# Editing a minibinder against a Cache domain protein

The target is a Cache domain-containing protein from Betaproteobacteria.

Target sequence: MKSLVLLSAMLALSAGPAFAGEKDDATRMVNEAAAAAAKDKNGTVAEIGNKGGRFVKGEVYVFAYDLGGTMVAHPINPKLIGKNLLEVPDADGKLFRKDIISGVTATGAATVRYKYKNPKSGAVEEKVTHCKKAADLAICAGYYE

Starting binder sequence: MRRRDRELRRFFRLVALLFQLAEFADSSKELRRLLREFEKAIRRIYPGDRRLARRIREEWRARFRELSHSGDHLDIAFKFYRLFKRDFFKGDR

The two are predicted to dock like this:
């Protein structure tokens, strides 16, 4: 006479939301910036460049290229604006900016992985960057793994 | 792994380091620190080839002096990258 009903505890994903938070922020912020650019290209470029604006959240920030690969907006390093770095590889030799422009041009979107300096840590880390085409721009945001 | 693949990875690590450090450098003091960090990286990537490491370092310093008056650290990095690209691919012949 023993009835033991074992309720299986649901798998807690508390670690999952913490690890996925920046990925979700990057995706949402790209979508928001792309929607804004479709309505007001120049105003959105200026807003992306505003370090204190809505397109910067912690380590996640939006940046933008024209479709020729020239940086047109960057909130962290304005020295990049007007530079074309298509031929500059990451630490593994990856021409990730070419992959961004090719993917955005071909299908309207791209996701690339590359080595890049994290401004908060100062270290070179693996970055995942999502990009969407809007208003003849490649609008991108990424997160560090 | 083939020697070419190993040397190409070392080359690309140097290029990436140069551009990413030049991207964040704000002054001549930081550019001099960048040069020291670049030289350390070269020695780690080419531990048995001190002559190559010295030649790369000397070319970088010469271009740094030539271009430092411009104040555009990325322009310096671009011109330095073209020298590396030229010299590194010569070594494949």
């Amino acid at each position: 006479m023993k009835s033991l009903v074992l309720l299986s505890a649901m798998l807690a994903l508390s670690a999952g939301p913490a690890f996925a938070g920046e990925k979700d922020d990057a995706t949402r912020m790209v979508n928001e910036a792309a929607a804004a650019a479709a309505k007001d290209k120049n105003g959105t470029v200026a807003e992306i460049g505003n370090k204190g604006g809505r397109f910067v959240k912690g380590e996640v920030y939006v940046f933008a290229y024209d479709l020729g690969g020239t940086m047109v907006a960057h909130p962290i390093n304005p020295k990049l604006i007007g530079k074309n770095l298509l031929e500059v590889p990451d630490a593994d030799g990856k021409l990730f900016r070419k992959d961004i422009i090719s993917g955005v041009t071909a299908t309207g979107a791209a996701t690339v992985r590359y080595k890049y300096k994290n401004p908060k840590s100062g270290a070179v880390e693996e970055k995942v960057t999502h990009c969407k085409k809007a208003a003849d721009l490649a609008i991108c945001a990424g997160y560090y793994e | 792994m083939r020697r070419r693949d190993r040397e190409l990875r070392r080359f690309f690590r140097l290029v990436a380091l140069l551009f990413q450090l030049a991207e964040f450098a704000d002054s001549s003091k930081e550019l001099r620190r960048l040069l020291r960090e670049f030289e350390k990286a070269i020695r780690r990537i080419y531990p048995g080839d001190r002559r190559l490491a010295r030649r790369i370092r000397e070319e970088w310093r010469a271009r740094f002096r030539e271009l430092s008056h411009s104040g555009d650290h990325l322009d310096i990095a671009f011109k330095f990258y073209r020298l590396f690209k030229r010299d590194f691919f010569k070594g494949d012949r």

All structures and effects on binding described here come from a computer model, with nothing measured in the lab.

## Helix 1 and the target's loops

The first variant, A16E/E23K/L74T, is expected to reduce affinity. In the starting binder, A16 rests against target A91, L74 lies against L80 and K83, and E23 touches N77 and L80 while hydrogen bonding to N77 and Y116. The edits add charge at a small nonpolar contact, reverse another charge and shorten a hydrophobic side chain. The model cannot place the variant reliably, and any of the three could be responsible.

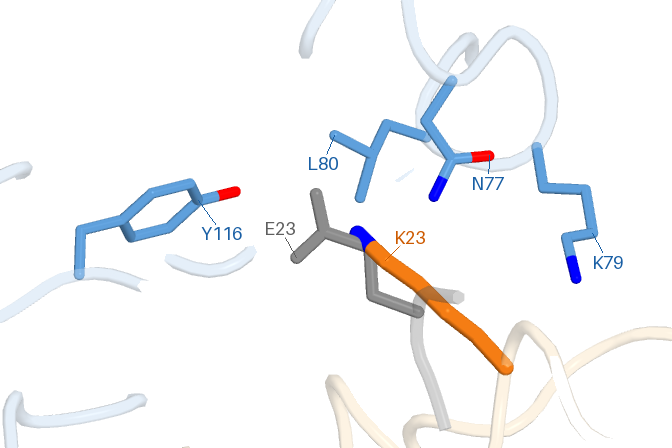
E23K laid onto the earlier design's pose, with the old side chain in gray, the new one in orange and target N77, K79, L80 and Y116 in blue. Only one of the repeated predictions is pictured each time, with dashes for its possible hydrogen bonds; the text follows the consensus of the predictions, so the two can differ.

With R13S/F19L, computed binding goes down. Binder R13 leans on target A91 from helix 1, and F19 covers V88. Both replacements are smaller and may fall short of these partners, though the variant's pose is too uncertain to tell.

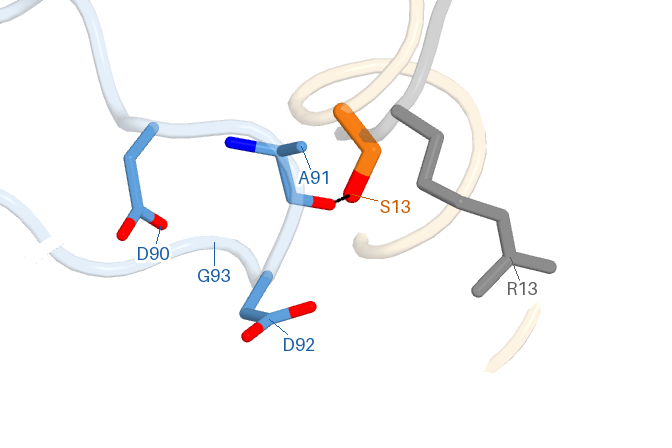
R13S beside target D90, A91, D92 and G93.

F19Y/L21F/A22Q ranks lower than the starting design. Binder L21 and A22 only graze target K117 and K79, respectively. The edits add bulk at both positions and put a hydroxyl on the ring that meets target V88. Crowding is plausible, but no dependable complex emerges to confirm it.

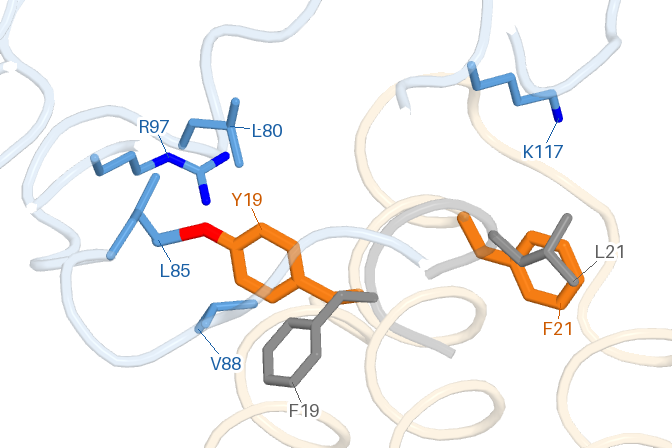
F19Y and L21F with target L80, L85, V88, R97 and K117.

## Helix 4 and the stretch from K79 to V88

For A16H/E23K/D72W/F78W, predicted binding is weaker. Binder D72 forms a salt bridge with target K83, which tryptophan cannot do, and F78 on helix 4 sits against L85 and V88. A16 grows beside target A91, and E23K again brings a positive charge near target K79. With the placement unresolved, these possible costs cannot be separated.

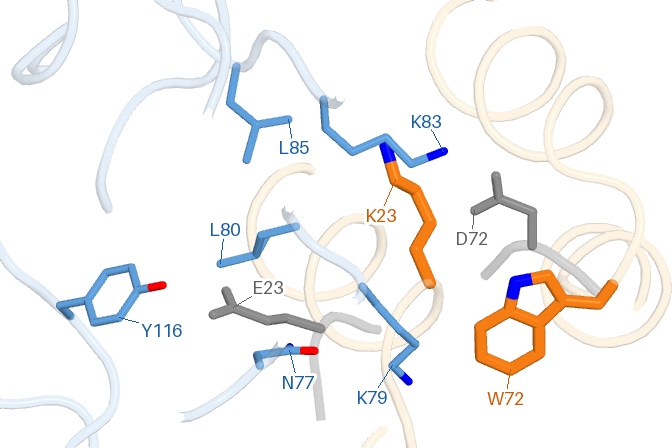
E23K and D72W laid onto the earlier design's pose, near target N77, K79, L80, K83, L85 and Y116.

R9L/E23D/A25V/F78R is less likely to bind, by the model. Binder R9 only brushes target A91, while the backbone of A25 hydrogen bonds to K79. Aspartate keeps the charge of E23 but has less reach toward target Y116, and arginine at 78 brings charge to the hydrophobic L85 and V88. Either might hurt, but the model finds no convincing arrangement, and the starting sequence remains the working design.

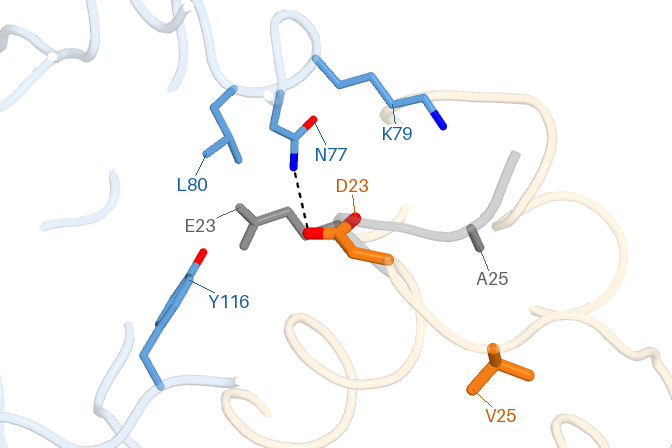
E23D and A25V near target N77, K79, L80 and Y116.

Next comes L74I, and computed binding goes up. The leucine touches target L80 and K83, whereas the isoleucine keeps only K83. Elsewhere, binder D75 gains a salt bridge to K83 and the A22 backbone a hydrogen bond to K79, while Q20 loses its contact with Y116 and its hydrogen bond to the K117 backbone. Isoleucine branches closer to the backbone, which may let the binder settle toward the target's K79 and K83. L74I enters the working design.

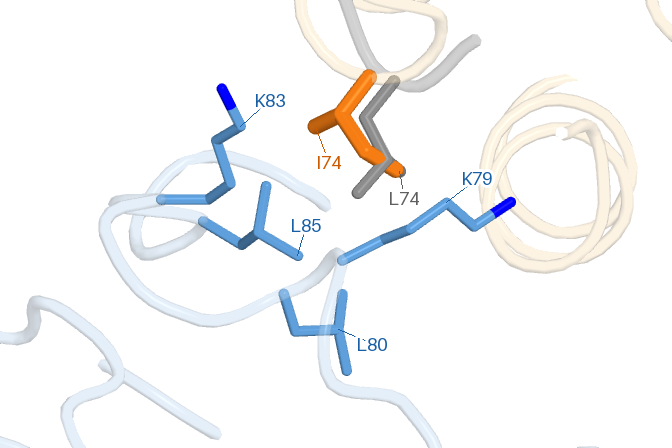
L74I among target K79, L80, K83 and L85.

F12Y/F19V/Y81I is expected to reduce affinity sharply. In the working design, F12 lies across target P89, D92 and G93, F19 meets V88, and Y81 touches P89 and hydrogen bonds to the E87 backbone. Removing the rings at 19 and 81, along with the Y81 hydroxyl, plausibly weakens the hold on this loop, although the model offers no trustworthy pose to inspect.

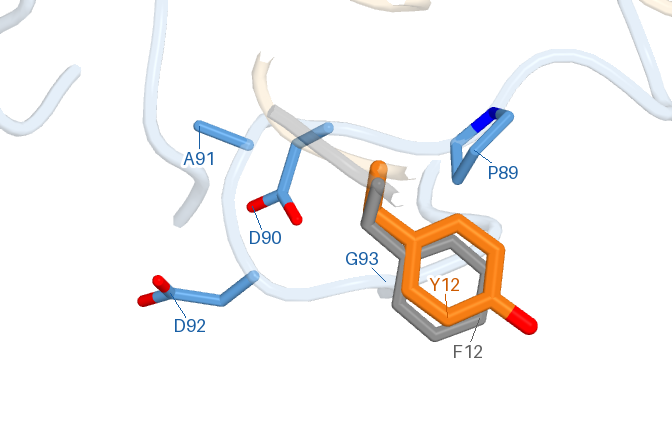
F12Y beside the target loop from P89 to G93.

A22R/F78M ranks far below the working design. Binder A22 now bonds to target K79 through its backbone, so arginine would put a long, positive side chain near a lysine. Methionine trades the ring against target L85 and V88 for a flexible chain. The variant's position is uncertain, and neither edit can be singled out.

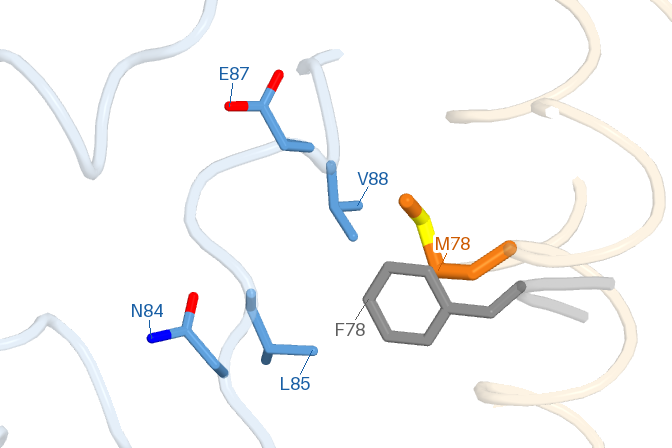
F78M near target N84, L85, E87 and V88.

## Helix 1 from the G93 loop to K79

With F12H/Q20E/F84Y, predicted binding is stronger. Binder H12 keeps the phenylalanine's contacts with target P89 and G93 but is less engaged with D92. E20 still lies against target K117 and adds a salt bridge, an attraction that neutral glutamine cannot supply. Binder position 84 makes no lasting contact before or after, and H73 gains a hydrogen bond to target K79. The new charge pair is an appealing explanation, but it is not tested alone. All three edits are carried forward.

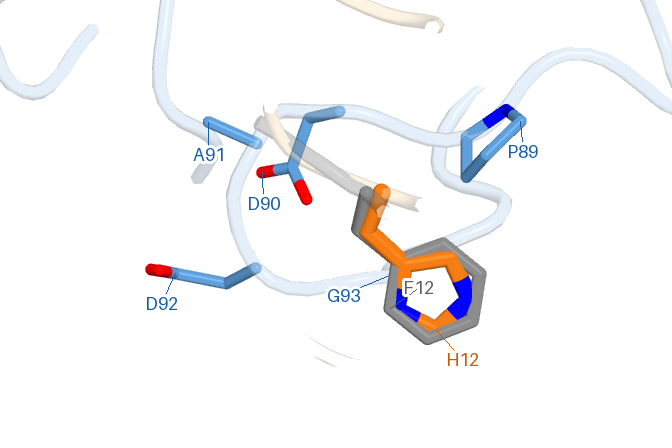
F12H with target P89, D90, A91, D92 and G93.

A22E makes the binder much less likely to bind, by the model. An acid near target K79 might seem attractive, but the existing hydrogen bond uses the binder's backbone, and with glutamate the model no longer settles on a pose. Glutamine and arginine here also belong to lower-ranked variants, which suggests that there is little room for a long side chain of any charge.

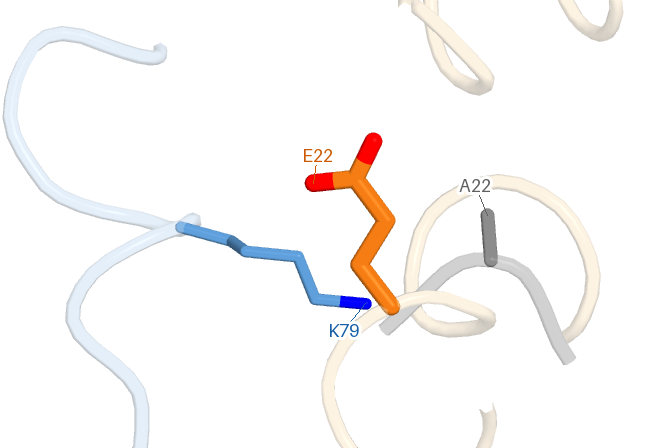
A22E laid onto the earlier design's pose, next to target K79.

When F19L is made by itself, computed binding drops steeply. Binder F19 spans target L85 and V88 in the working design, and the leucine variant cannot be placed with confidence. Hydrophobicity alone seems insufficient. Together with the earlier variants carrying valine or tyrosine, this points to a preference for a broad, wholly nonpolar ring.

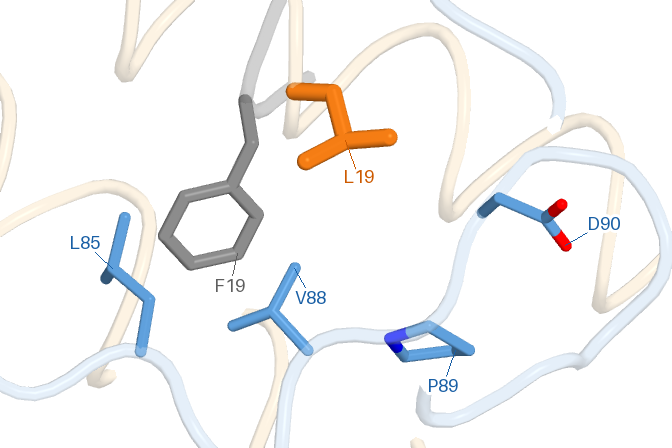
F19L facing target L85, V88, P89 and D90.

Predicted binding is far weaker for R13I/I74E/Y81I. Binder R13 by now has only a glancing contact with target A91, but I74 rests on K83 and Y81 hydrogen bonds to the E87 backbone. Glutamate could in principle pair with K83, at the price of a nonpolar contact, while isoleucine cannot replace the tyrosine's hydroxyl. No reliable structure shows which change matters.

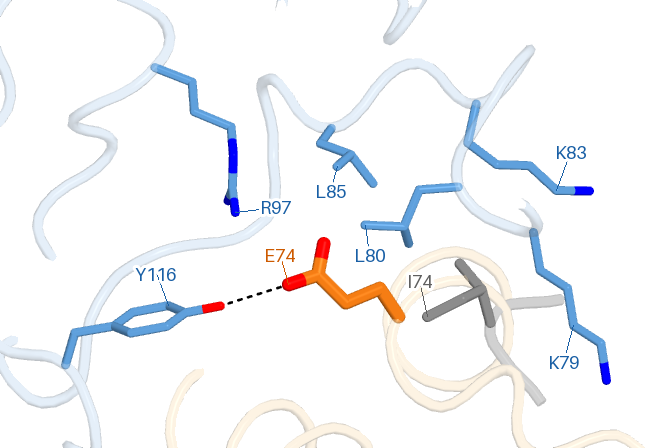
I74E with target K79, L80, K83, L85, R97 and Y116.

H12V/R13K/A22G/A25L also ranks much lower. Valine removes the ring lying on target P89 and G93, while lysine keeps the charge at 13, near A91. Binder A22 and A25 both offer backbone hydrogen bonds to target K79, which a flexible glycine or a bulky leucine could disturb. These remain guesses because the binding mode is unclear.

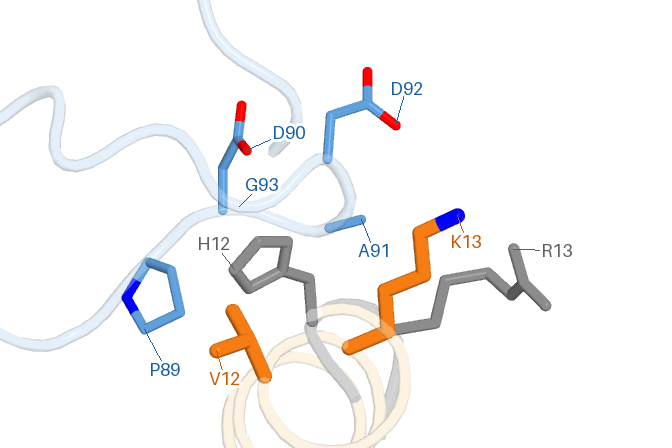
H12V and R13K along the target loop from P89 to G93.

## The L85 patch, the K117 edge and the binder's scaffold

I42V/D49A/S70E/F78L is expected to enhance affinity. Binder positions 42, 49 and 70 have no persistent contact with the target in either form. L78 keeps target L85 but gives up the phenylalanine's contact with V88, and binder H73 and I74 both come to rest against K79. A smaller residue at 78 may let helix 4 sit more snugly, though this variant alone cannot assign the credit. The working design takes all four edits.

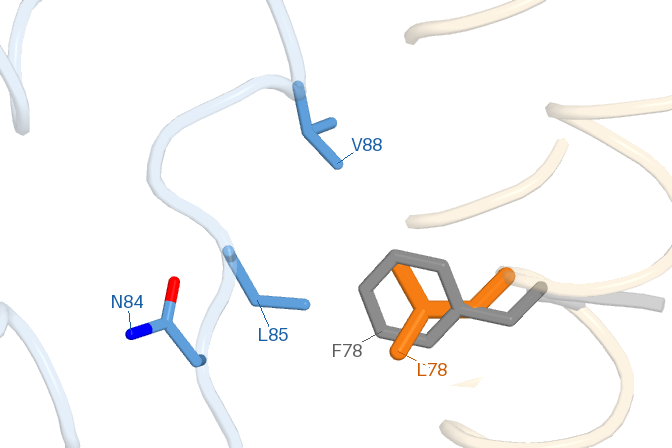
F78L beside target N84, L85 and V88.

F24Q/D26P is more likely to bind, by the model. Binder F24 at this stage simply lies against target K117, and glutamine preserves that contact while adding a hydrogen bond. An amide suits a lysine, with its carbon stem and charged tip. Position 26 stays clear of the target, though proline may stiffen the binder's loop. Binder H12 loses a marginal contact with D92, and E23 its backbone hydrogen bond to N77. Both edits are kept, with their separate contributions unknown.

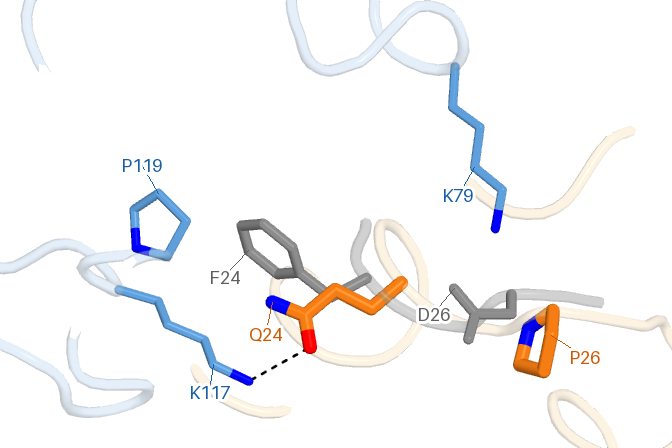
F24Q and D26P near target K79, K117 and P119.

With E39L/Y81I, computed binding goes down by a wide margin. Binder E39 makes no regular contact with the target, whereas Y81 lies along E87, V88 and P89 and hydrogen bonds to the E87 backbone. The model cannot seat the variant securely. Every variant containing Y81I ranks far lower, making the lost tyrosine the likelier cause, although an effect of E39L on the fold is possible.

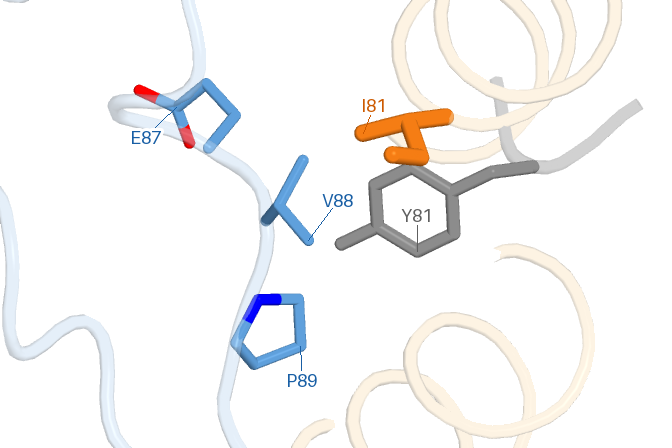
Y81I next to target E87, V88 and P89.

The reversion L78F leaves predicted binding much weaker. The ring keeps target L85 and regains V88, but binder Q24 loses its hydrogen bond to K117 and D75 no longer nestles against K83. This single edit shows that the model prefers leucine in the current design, perhaps because the larger ring shifts the rest of the interface. A side chain can touch more of the target and still fit less well.

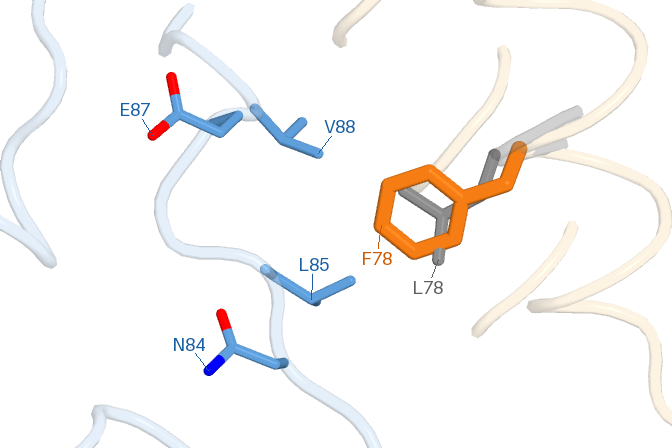
L78F with target N84, L85, E87 and V88.

L18I/I45L is expected to reduce affinity greatly. Neither binder position engages the target before or after. Even so, the A22 backbone and H73 both lose hydrogen bonds to target K79, while H12 picks up a contact with D92. The effect is presumably indirect, with altered branching changing how the binder's helices fit together.

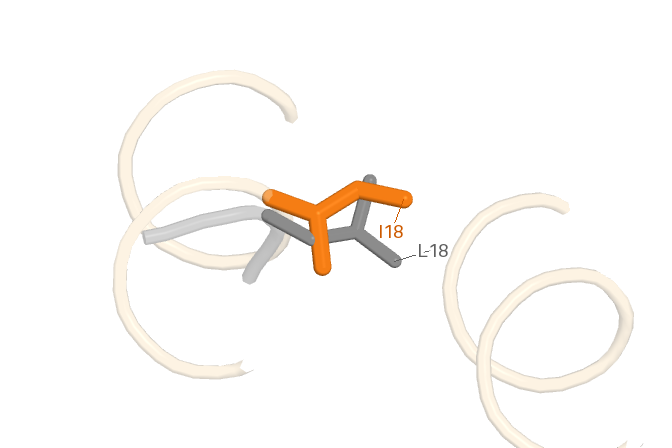
L18I, with no target residue close enough to be drawn.

## What the target wants from a binder

The best design overall is the one reached with F24Q/D26P, carrying F12H/Q20E/F24Q/D26P/I42V/D49A/S70E/L74I/F78L/F84Y relative to the start. It ranks far above the starting binder, and the model is confident in its interface.

Final binder sequence: MRRRDRELRRFHRLVALLFELAEQAPSSKELRRLLREFEKAVRRIYPGARRLARRIREEWRARFRELSHEGDHIDIALKFYRLYKRDFFKGDR

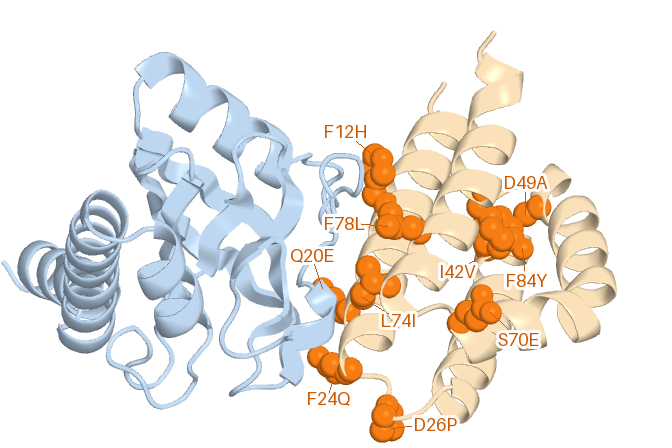
The whole final complex, with the target in pale blue, the binder in pale orange and side chains that differ from the start as orange spheres.

The predictions favor a carefully sized hydrophobic center over target L85, V88 and P89. That means phenylalanine at binder position 19, leucine at 78 and tyrosine at 81, where a hydroxyl can reach the E87 backbone. Binder H12, V15 and A16 continue the contact along the target loop from P89 to G93.

Around that center, the model favors partners for the target's charged residues. Target K79 takes hydrogen bonds from binder H73 and the backbones of A22, E23 and A25, so a small residue at 22 appears important. Isoleucine at 74 rests against K79 and K83, and binder D72 and D75 form salt bridges with K83. Binder E23 hydrogen bonds to target Y116, and E20 and Q24 meet K117, although the E20 salt bridge is not evident in the final model. Binder R82 and K85 pair with target E87. Several of these positions are never edited alone or at all, so their support is mainly structural.

The clearest predicted penalties come from leucine at 19, glutamate at 22 and restoring phenylalanine at 78. Variants that replace E23 or Y81 consistently rank lower too, though always with other edits present. Even conservative swaps away from the interface call for caution, since they can cost the modelled hydrogen bonds to target K79.